# Side-chain changes in a nanobody directed at a pentatricopeptide repeat protein

The target is a pentatricopeptide repeat-containing protein from Pentapetalae, possibly a single domain of it. The site spans several helices and a connecting loop, and mixes hydrophobic and polar side chains.

Target sequence: MKTIFEEIEIAKRQYGKLNTIVMNAVLEACVHCGDIDSALRIFDQMSKPESCGVDGVTYGTLLKGLGEARRIDEAFQLLESIEQGIAVGSPKLSAPLICGLLNALIEAGDLRRANGLLARYGFVLHEGGSPSILLYNLLMKGYISTGFPQTALTVHEEILRQGLNPDRLTYNTLIFACVKTEKLDAAMLFF

Starting nanobody (VHH): QVQLVESGGGLVQAGGSLRLSCAASGSIFGLNYMGWYRQAPGKQRELVAVISRDGSTDYADSVEGRSTISSDNAKNTVYLQLSSLKPEDTAVYYCNALLIRLGGDIIIGHYWGQGTQVTVSS

Folding the sequences together gives this model.
Amino acid sequence: MKTIFEEIEIAKRQYGKLNTIVMNAVLEACVHCGDIDSALRIFDQMSKPESCGVDGVTYGTLLKGLGEARRIDEAFQLLESIEQGIAVGSPKLSAPLICGLLNALIEAGDLRRANGLLARYGFVLHEGGSPSILLYNLLMKGYISTGFPQTALTVHEEILRQGLNPDRLTYNTLIFACVKTEKLDAAMLFF
Amino acid sequence: QVQLVESGGGLVQAGGSLRLSCAASGSIFGLNYMGWYRQAPGKQRELVAVISRDGSTDYADSVEGRSTISSDNAKNTVYLQLSSLKPEDTAVYYCNALLIRLGGDIIIGHYWGQGTQVTVSS
Repeated sequence: MKTIFEEIEIAKRQYGKLNTIVMNAVLEACVHCGDIDSALRIFDQMSKPESCGVDGVTYGTLLKGLGEARRIDEAFQLLESIEQGIAVGSPKLSAPLICGLLNALIEAGDLRRANGLLARYGFVLHEGGSPSILLYNLLMKGYISTGFPQTALTVHEEILRQGLNPDRLTYNTLIFACVKTEKLDAAMLFF
Repeated sequence: QVQLVESGGGLVQAGGSLRLSCAASGSIFGLNYMGWYRQAPGKQRELVAVISRDGSTDYADSVEGRSTISSDNAKNTVYLQLSSLKPEDTAVYYCNALLIRLGGDIIIGHYWGQGTQVTVSS
């Protein structure tokens, strides 16, 4: 038999988690609209001791937003705080966390910083000692968007050499690369 | 073009220790990581430990607290110190290295050693 106090504590934990989910959606909306300053204010509110708290989704959204806003030094400072274990909410480095910033750097053509990110944190993007299909898909998309679709086709050859299984995103990206390079015969093979 | 040579494997009694070495040679400029994986009979290859060029490390839960990965960048060599060994640590241990460099051309290098046998007797 649960006491009224036990039911109150259960409800508090449930509402706290729901509030974090709701606030993460608000934070994502701010980032989508290009308003990183509002996203950072929402993060500060979420981080307060009596507030709902932050989680890995919170940090992933912030890193994406900081990258898109070209506030790269702040993004790396945030990553360093996560790596050192001092970030609020005790998040862990993960593939989704790194992919958001990596994608923003590649889309901006900042390959120097992208290489730096891969050299320091890229180990979270590997499965079984090989780069993951997630990483390869991100690289292909980035090379296409920065005007190097032939390089994206080369990445596909590496996917096959390593024995990875292309997924639907892989094939959609390859078709787009073939169109950009006027290789329609190759595109029909992926269709 | 990168060659990895493992050493230090062998037979050891439970509770003992081993130090594995992996030396990298060839076109090793710009390697992102080196690490150790293992494969026991009838099991999938699994991560043991990885170290990045700047010294950041990660460990599998199964060996955390019983293993230390380190590097000697001057010799391009990575070490795995295993202690408090158990029979379930018996496996072939593989050295692994990775290079990804983005530019106008992409460079991707993914390298494995031939493996070294570690056998832990009870």

Numbering is sequential along each chain rather than by an antibody scheme. All structures, and every gain, loss or tie in binding, are computed rather than measured. Each variant is compared with the parent, the leading design at that point. Changes are always in the binder.

## 1. S52G, N96R, I100R, G103N

In silico, this variant's affinity falls far below the parent's, and no reliable complex emerges. In the parent's CDR3, N96 and G103 hydrogen-bond to the target's G129 backbone and Y143, respectively. I100 lies near target leucines, a plausibly poor setting for arginine, while S52 in CDR2 makes little contact. No single change can be blamed.

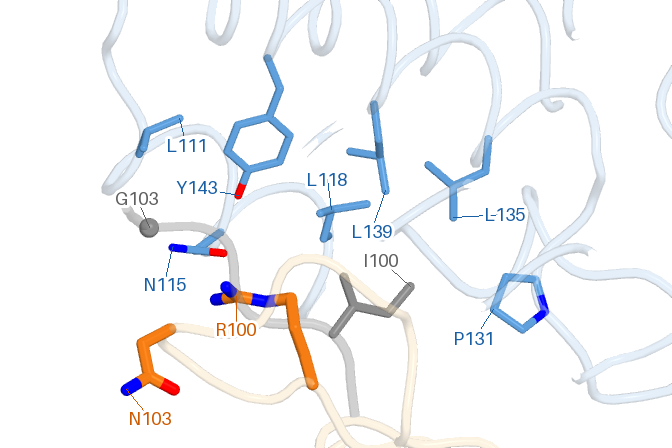
I100R and G103N overlaid on the parent's pose near target L118, L139 and Y143, with old side chains gray, new ones orange and target residues blue. Dashes in these pictures mark polar contacts in a single prediction; a bond that most other predictions lack is treated as absent in the text.

## 2. S56T, L98I

With S56T and L98I, predicted target binding is enhanced. In CDR2, S56 only grazes target E83 and F123, whereas threonine, with its extra methyl, rests against both. In CDR3, I98 keeps target H126 and exchanges P131 for G129 and S130, although binder H110 loses its hydrogen bond to G129. Either change may be responsible, and both are carried forward.

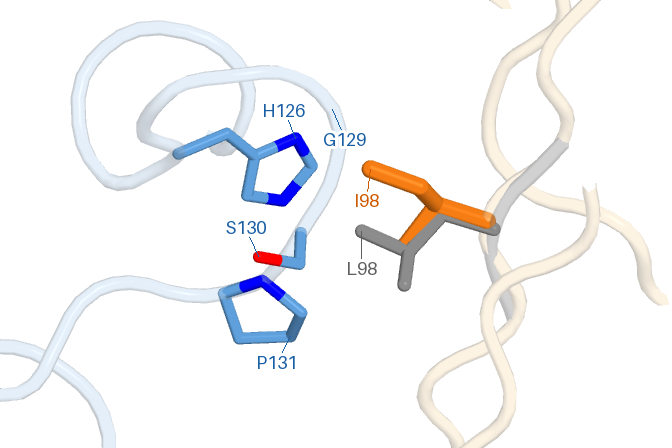
L98I beside target H126, G129, S130 and P131.

## 3. Y33F, V50D, R101K, G103L

These changes produce much looser predicted binding, without a dependable pose. Y33 in CDR1 hydrogen-bonds to the target backbone around L118–F123, which phenylalanine's side chain cannot do. V50D in CDR2 puts a charge against target F123, probably an unfavorable pairing. G103L adds bulk beside target Y143, while R101K alters a marginal contact.

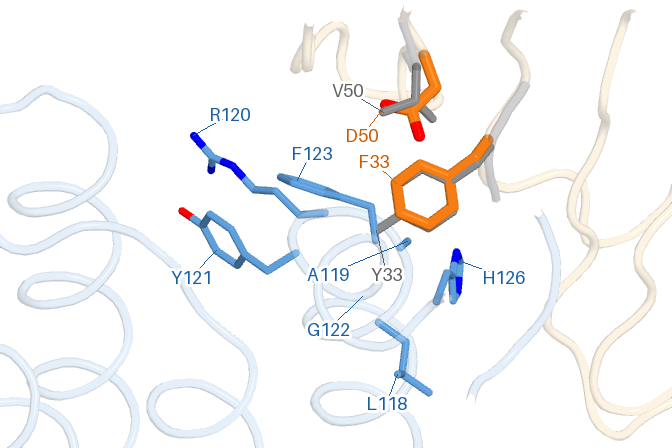
Y33F and V50D overlaid on the parent's pose near target L118–F123 and H126.

## 4. L102I, G103H

The computed affinity of this CDR3 variant drops sharply, and its placement is uncertain. The parent's L102 nestles among target I106, N115, L118 and L139, with a backbone hydrogen bond to N115. Branching closer to the backbone at 102, or an imidazole at 103, may distort this part of the loop.

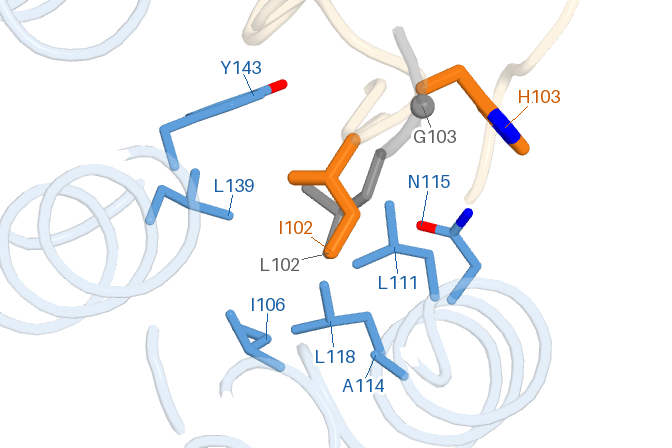
L102I and G103H near target I106, N115, L118, L139 and Y143.

## 5. Y33S, H110D

Predicted binding is greatly diminished by Y33S and H110D, and no convincing complex forms. Serine lacks the ring that lies against target F123 and H126. In CDR3, aspartate replaces a histidine that touches target S130 and P131 and hydrogen-bonds to Q162. The two effects cannot be separated.

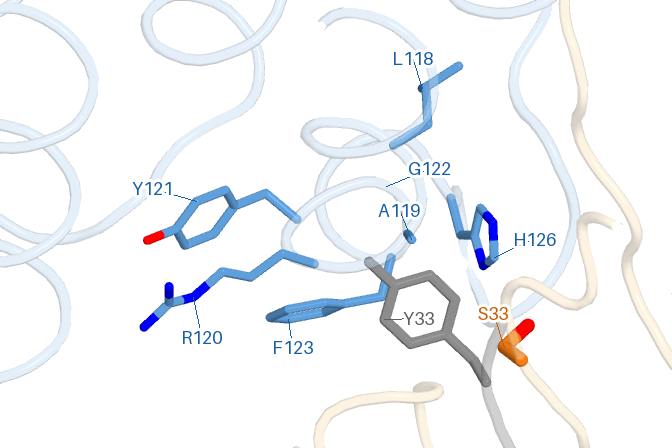
Y33S near target L118–F123 and H126.

## 6. D58N, L102Y

D58N with L102Y gives predicted binding equivalent to the parent's. N58 in CDR2 still contacts target F123, so the charge appears dispensable. Y102 keeps the backbone bond to target N115 and contacts with I106 and L139, giving up L118 while reaching L111 and Y143. The pocket seems able to hold a ring, but the parent is retained.

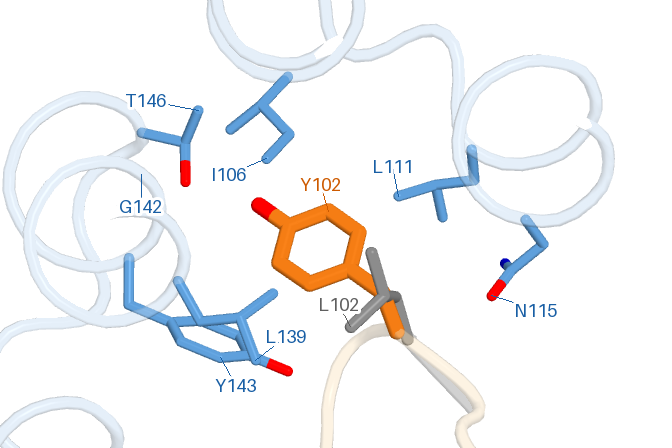
L102Y among target I106, L111, N115, L139 and Y143.

## 7. Y33S, I98L, I108L, H110D

Modelled affinity declines steeply for this variant, which has no trustworthy pose. It repeats variant 5 and also reshapes two CDR3 isoleucines: I98, against the target's H126–S130 stretch, and I108, against target Y136 and E158. The repeated pair already gave this result, so little is learned about the leucines.

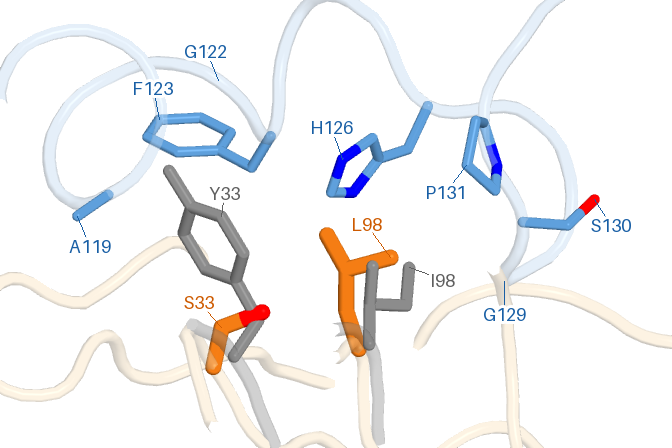
Y33S and I98L overlaid on the parent's pose near target F123, H126, G129 and S130.

## 8. R101G, G103S

R101G and G103S strongly diminish predicted binding, leaving the complex unresolved. R101 only brushes target N115, while G103 bonds through its backbone to target Y143. Every replacement of G103 accompanies a large loss, suggesting that the loop needs glycine's small size or backbone freedom, although none is tested alone.

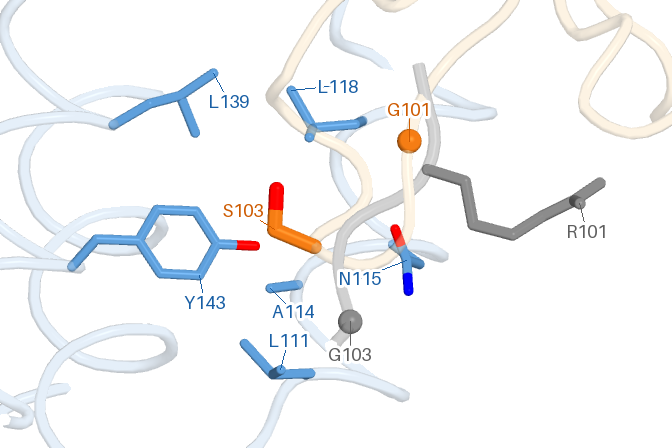
R101G and G103S overlaid on the parent's pose near target N115, L118 and Y143.

## 9. I98V, L102Y

Relative to the parent, this pair yields far looser computed binding and no credible pose. L102Y is tolerated alongside D58N in variant 6, so suspicion falls on I98V or on the combination. Valine is one carbon shorter and may fit less closely against target H126, G129 and S130.

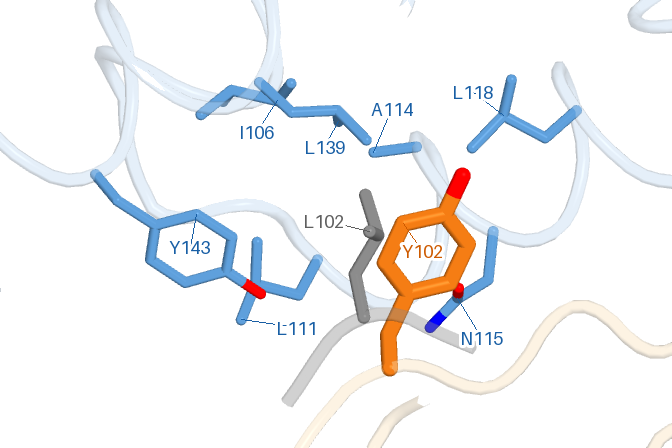
L102Y overlaid on the parent's pose near target I106, L118, L139 and Y143.

## 10. Y33F, I108T

In silico, affinity falls markedly with Y33F and I108T, and the binder is not reliably placed. Y33F again removes the hydroxyl facing the target backbone. I108T puts a smaller, polar residue against target Y136 and E158, probably reducing nonpolar contact. Either could contribute.

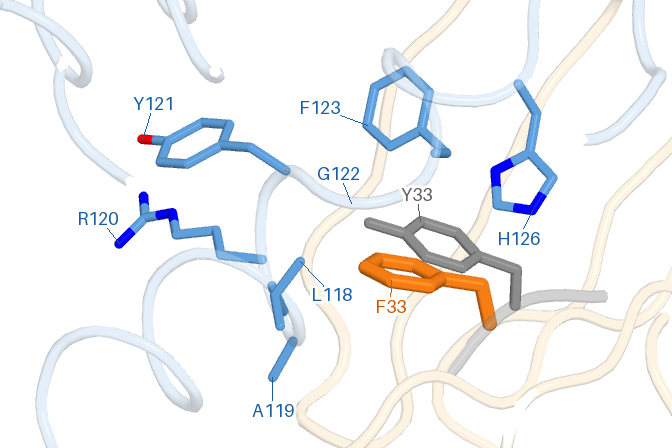
Y33F near target L118–F123 and H126.

## 11. D54T, G104F

Predicted binding is enhanced by D54T and G104F. In CDR2, T54 gives up a salt bridge to target R120, which therefore seems nonessential. In CDR3, glycine's faint contact with target T151 gives way to an aromatic contact with F148. Binder Y33 gains a hydrogen bond to the target's R120 backbone, and binder I98 and I108 replace I100 against target P131. Both changes are carried forward, with their shares unresolved.

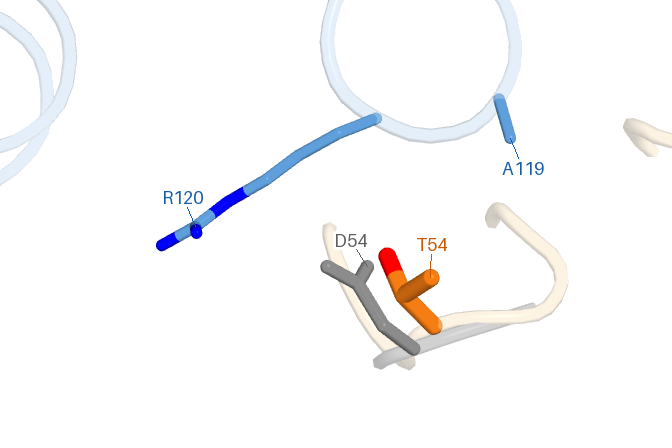
D54T beside target A119 and R120.

## 12. I106L, H110M

These CDR3 changes produce much looser predicted binding. Binder L106 keeps target Y143 but loses T151 and V155, suggesting that isoleucine's shape fits these helices better. M110 gains target P131 but forfeits the hydrogen bond to Q162. Binder Y33, I98 and I108 also lose contacts, so the effect extends beyond the changed positions.

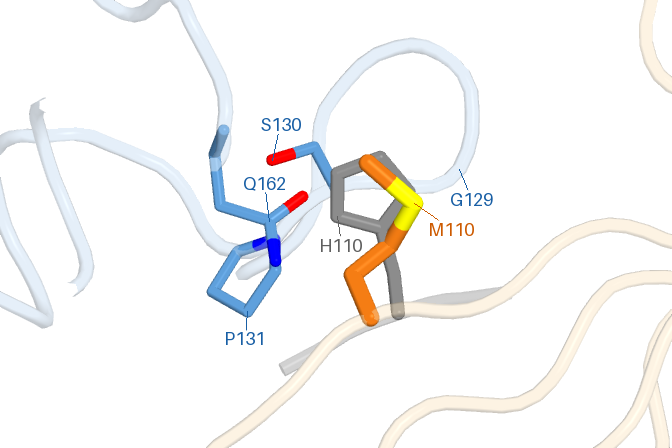
H110M beside target G129, S130, P131 and Q162.

## 13. S52T, I98L, F104P, G109A

The variant's computed affinity declines relative to the parent's. T52 gains target F123, and P104 keeps F148 while adding a backbone bond to T151. However, L98 loses target G129 and S130, and A109 in CDR3 has no lasting contact where glycine made faint ones. Binder Y33 loses bonds to target L118 and A119 but gains one to H126. The losses may outweigh the gains.

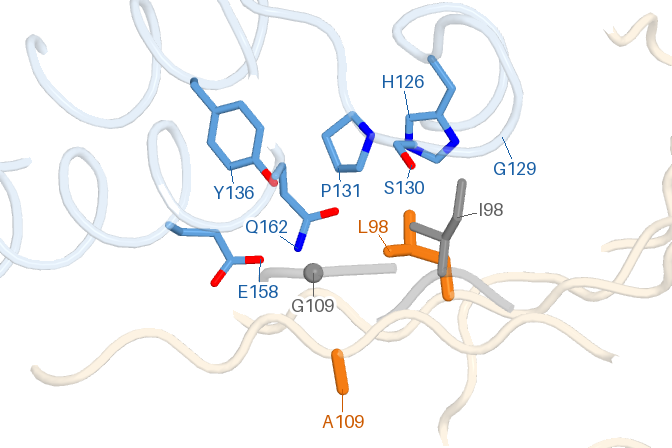
I98L and G109A near target H126, G129–P131, Y136, E158 and Q162.

## 14. R101H, L102T

With R101H and L102T, predicted binding is severely diminished and no clear pose remains. R101 makes little contact, so L102T is the likelier cause. Threonine is short and polar, and would probably underfill the pocket formed by target I106, L118 and L139.

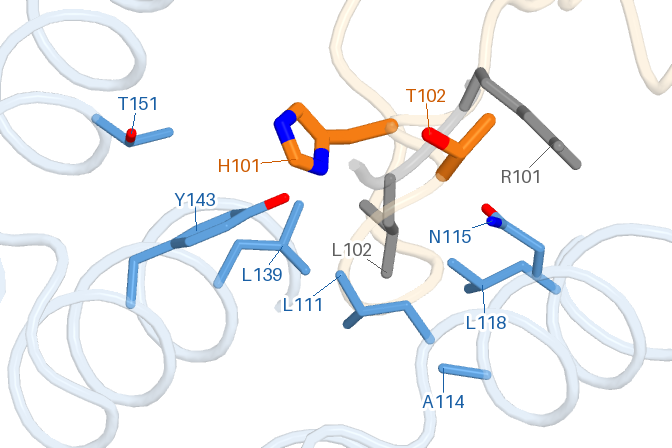
R101H and L102T overlaid on the parent's pose near target N115, L118 and L139.

## 15. Y33N, R101N, F104P, H110M

Compared with the parent, this set gives tighter predicted binding. N33 retains only target F123, surrendering tyrosine's backbone bonds, but neighbors engage: binder N32 meets target L118, V50 meets F123, and S52 bonds to the R120 backbone. N101 gains a hydrogen bond to target N115. P104 leaves target F148, and M110 trades the Q162 bond for contact with P131, which binder I108 loses.

Tyrosine at 33 is thus replaceable in this combination, and H110M looks a less likely culprit in variant 12. All four changes are carried forward, none with individual credit.

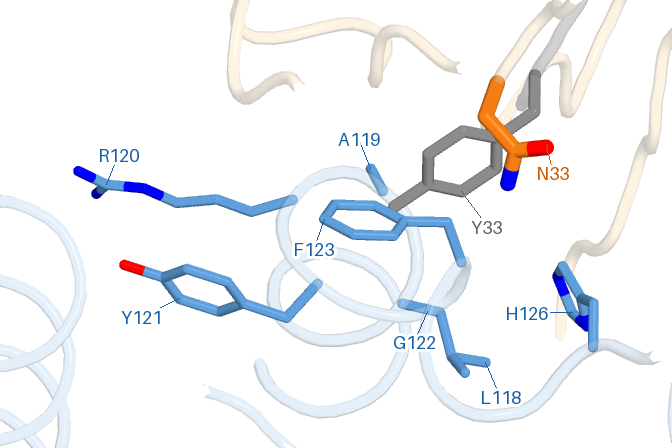
Y33N beside target L118–F123 and H126.

## 16. N32F, L102N

Modelled affinity drops far below the parent's for N32F and L102N, without a reliable complex. N32F puts a bulky ring where CDR1 meets target L118 and A119. L102N places an amide in the largely hydrophobic pocket, where burying it is probably costly.

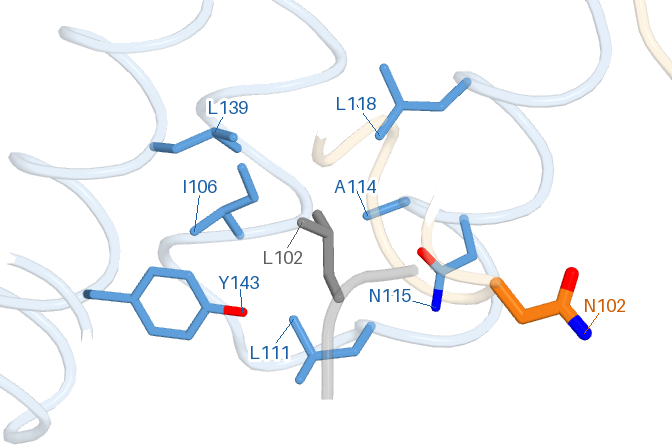
L102N overlaid on the parent's pose near target I106, N115, L118 and L139.

## 17. N32F, R53K

N32F with R53K diminishes predicted binding. F32 no longer holds target L118 and A119, whereas K53 in CDR2 keeps its backbone bond to A119 and also rests against it. Despite new contacts from binder N33, I100 and I106, the loss at 32 may dominate. The milder decline than in variant 16 suggests that L102N contributed there.

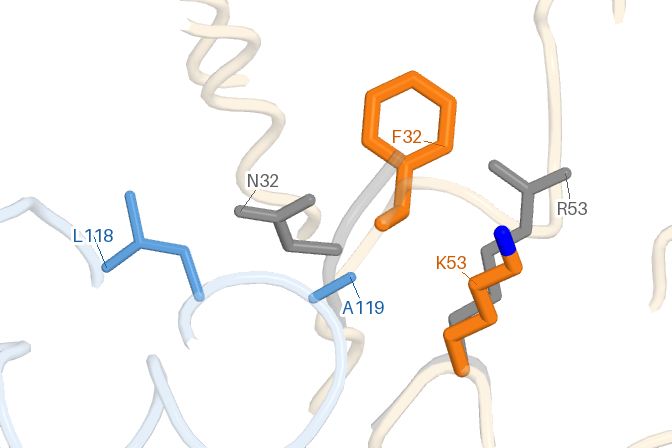
N32F and R53K near target L118 and A119.

## 18. N101F, M110L

This pair gives computed binding on par with the parent's. F101 replaces the hydrogen bond to target N115 with packing, and L110 keeps S130 and Q162 but loses P131. Binder I106 gains target V155, while framework W112 loses target G128. These exchanges appear to balance, and the parent is retained.

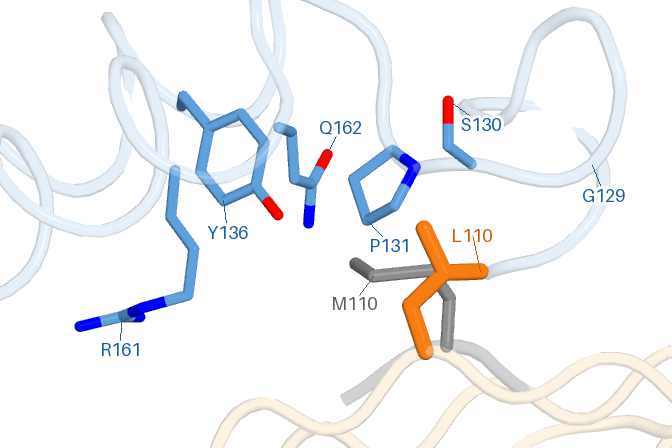
M110L beside target S130, P131 and Q162.

## The resulting design and what the target favors

Variant 15 is the best overall, with a confidently modelled interface and predicted binding far stronger than the starting nanobody's. It carries Y33N, D54T, S56T, L98I, R101N, G104P and H110M.

Final sequence: QVQLVESGGGLVQAGGSLRLSCAASGSIFGLNNMGWYRQAPGKQRELVAVISRTGTTDYADSVEGRSTISSDNAKNTVYLQLSSLKPEDTAVYYCNAILINLGPDIIIGMYWGQGTQVTVSS

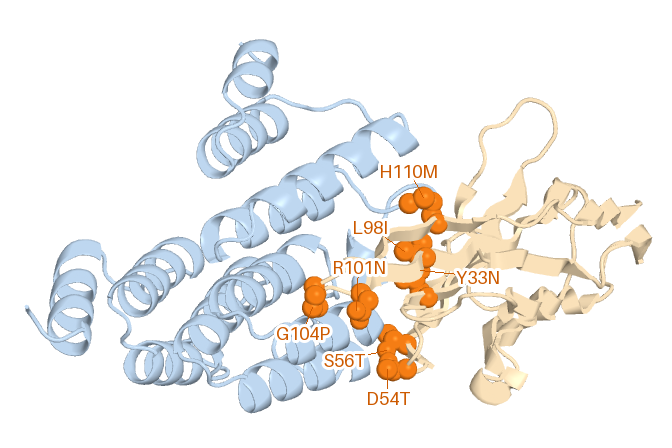
The final complex, with the target pale blue, the binder pale orange and side chains that differ from the start as orange spheres.

Because changes come in groups, preferences at single positions are inferences. In CDR3, the predictions favor a sizeable hydrophobic residue at 102, leucine or in some settings tyrosine, for the pocket around target I106 and L139, followed by glycine at 103 beside target Y143. They favor isoleucine at 98 against the target loop, and at 106 and 108 against the helices. Binder Y37 and N96 hydrogen-bond to the target's G129 backbone and are worth keeping. Positions 101, 104 and 110 accept more varied side chains.

In CDR1 and CDR2, the predictions favor compact residues around target L118–F123: N32, N33, V50, S52, T54 and T56, the last also hydrogen-bonding to target E83. Neither the salt bridge from 54 nor the charge at 58 appears necessary.

The changes to avoid are those accompanying predicted losses: replacement of G103, small polar residues at 102, valine at 98, leucine at 106, threonine at 108, aspartate at 50 or 110, phenylalanine at 32, and phenylalanine or serine at 33.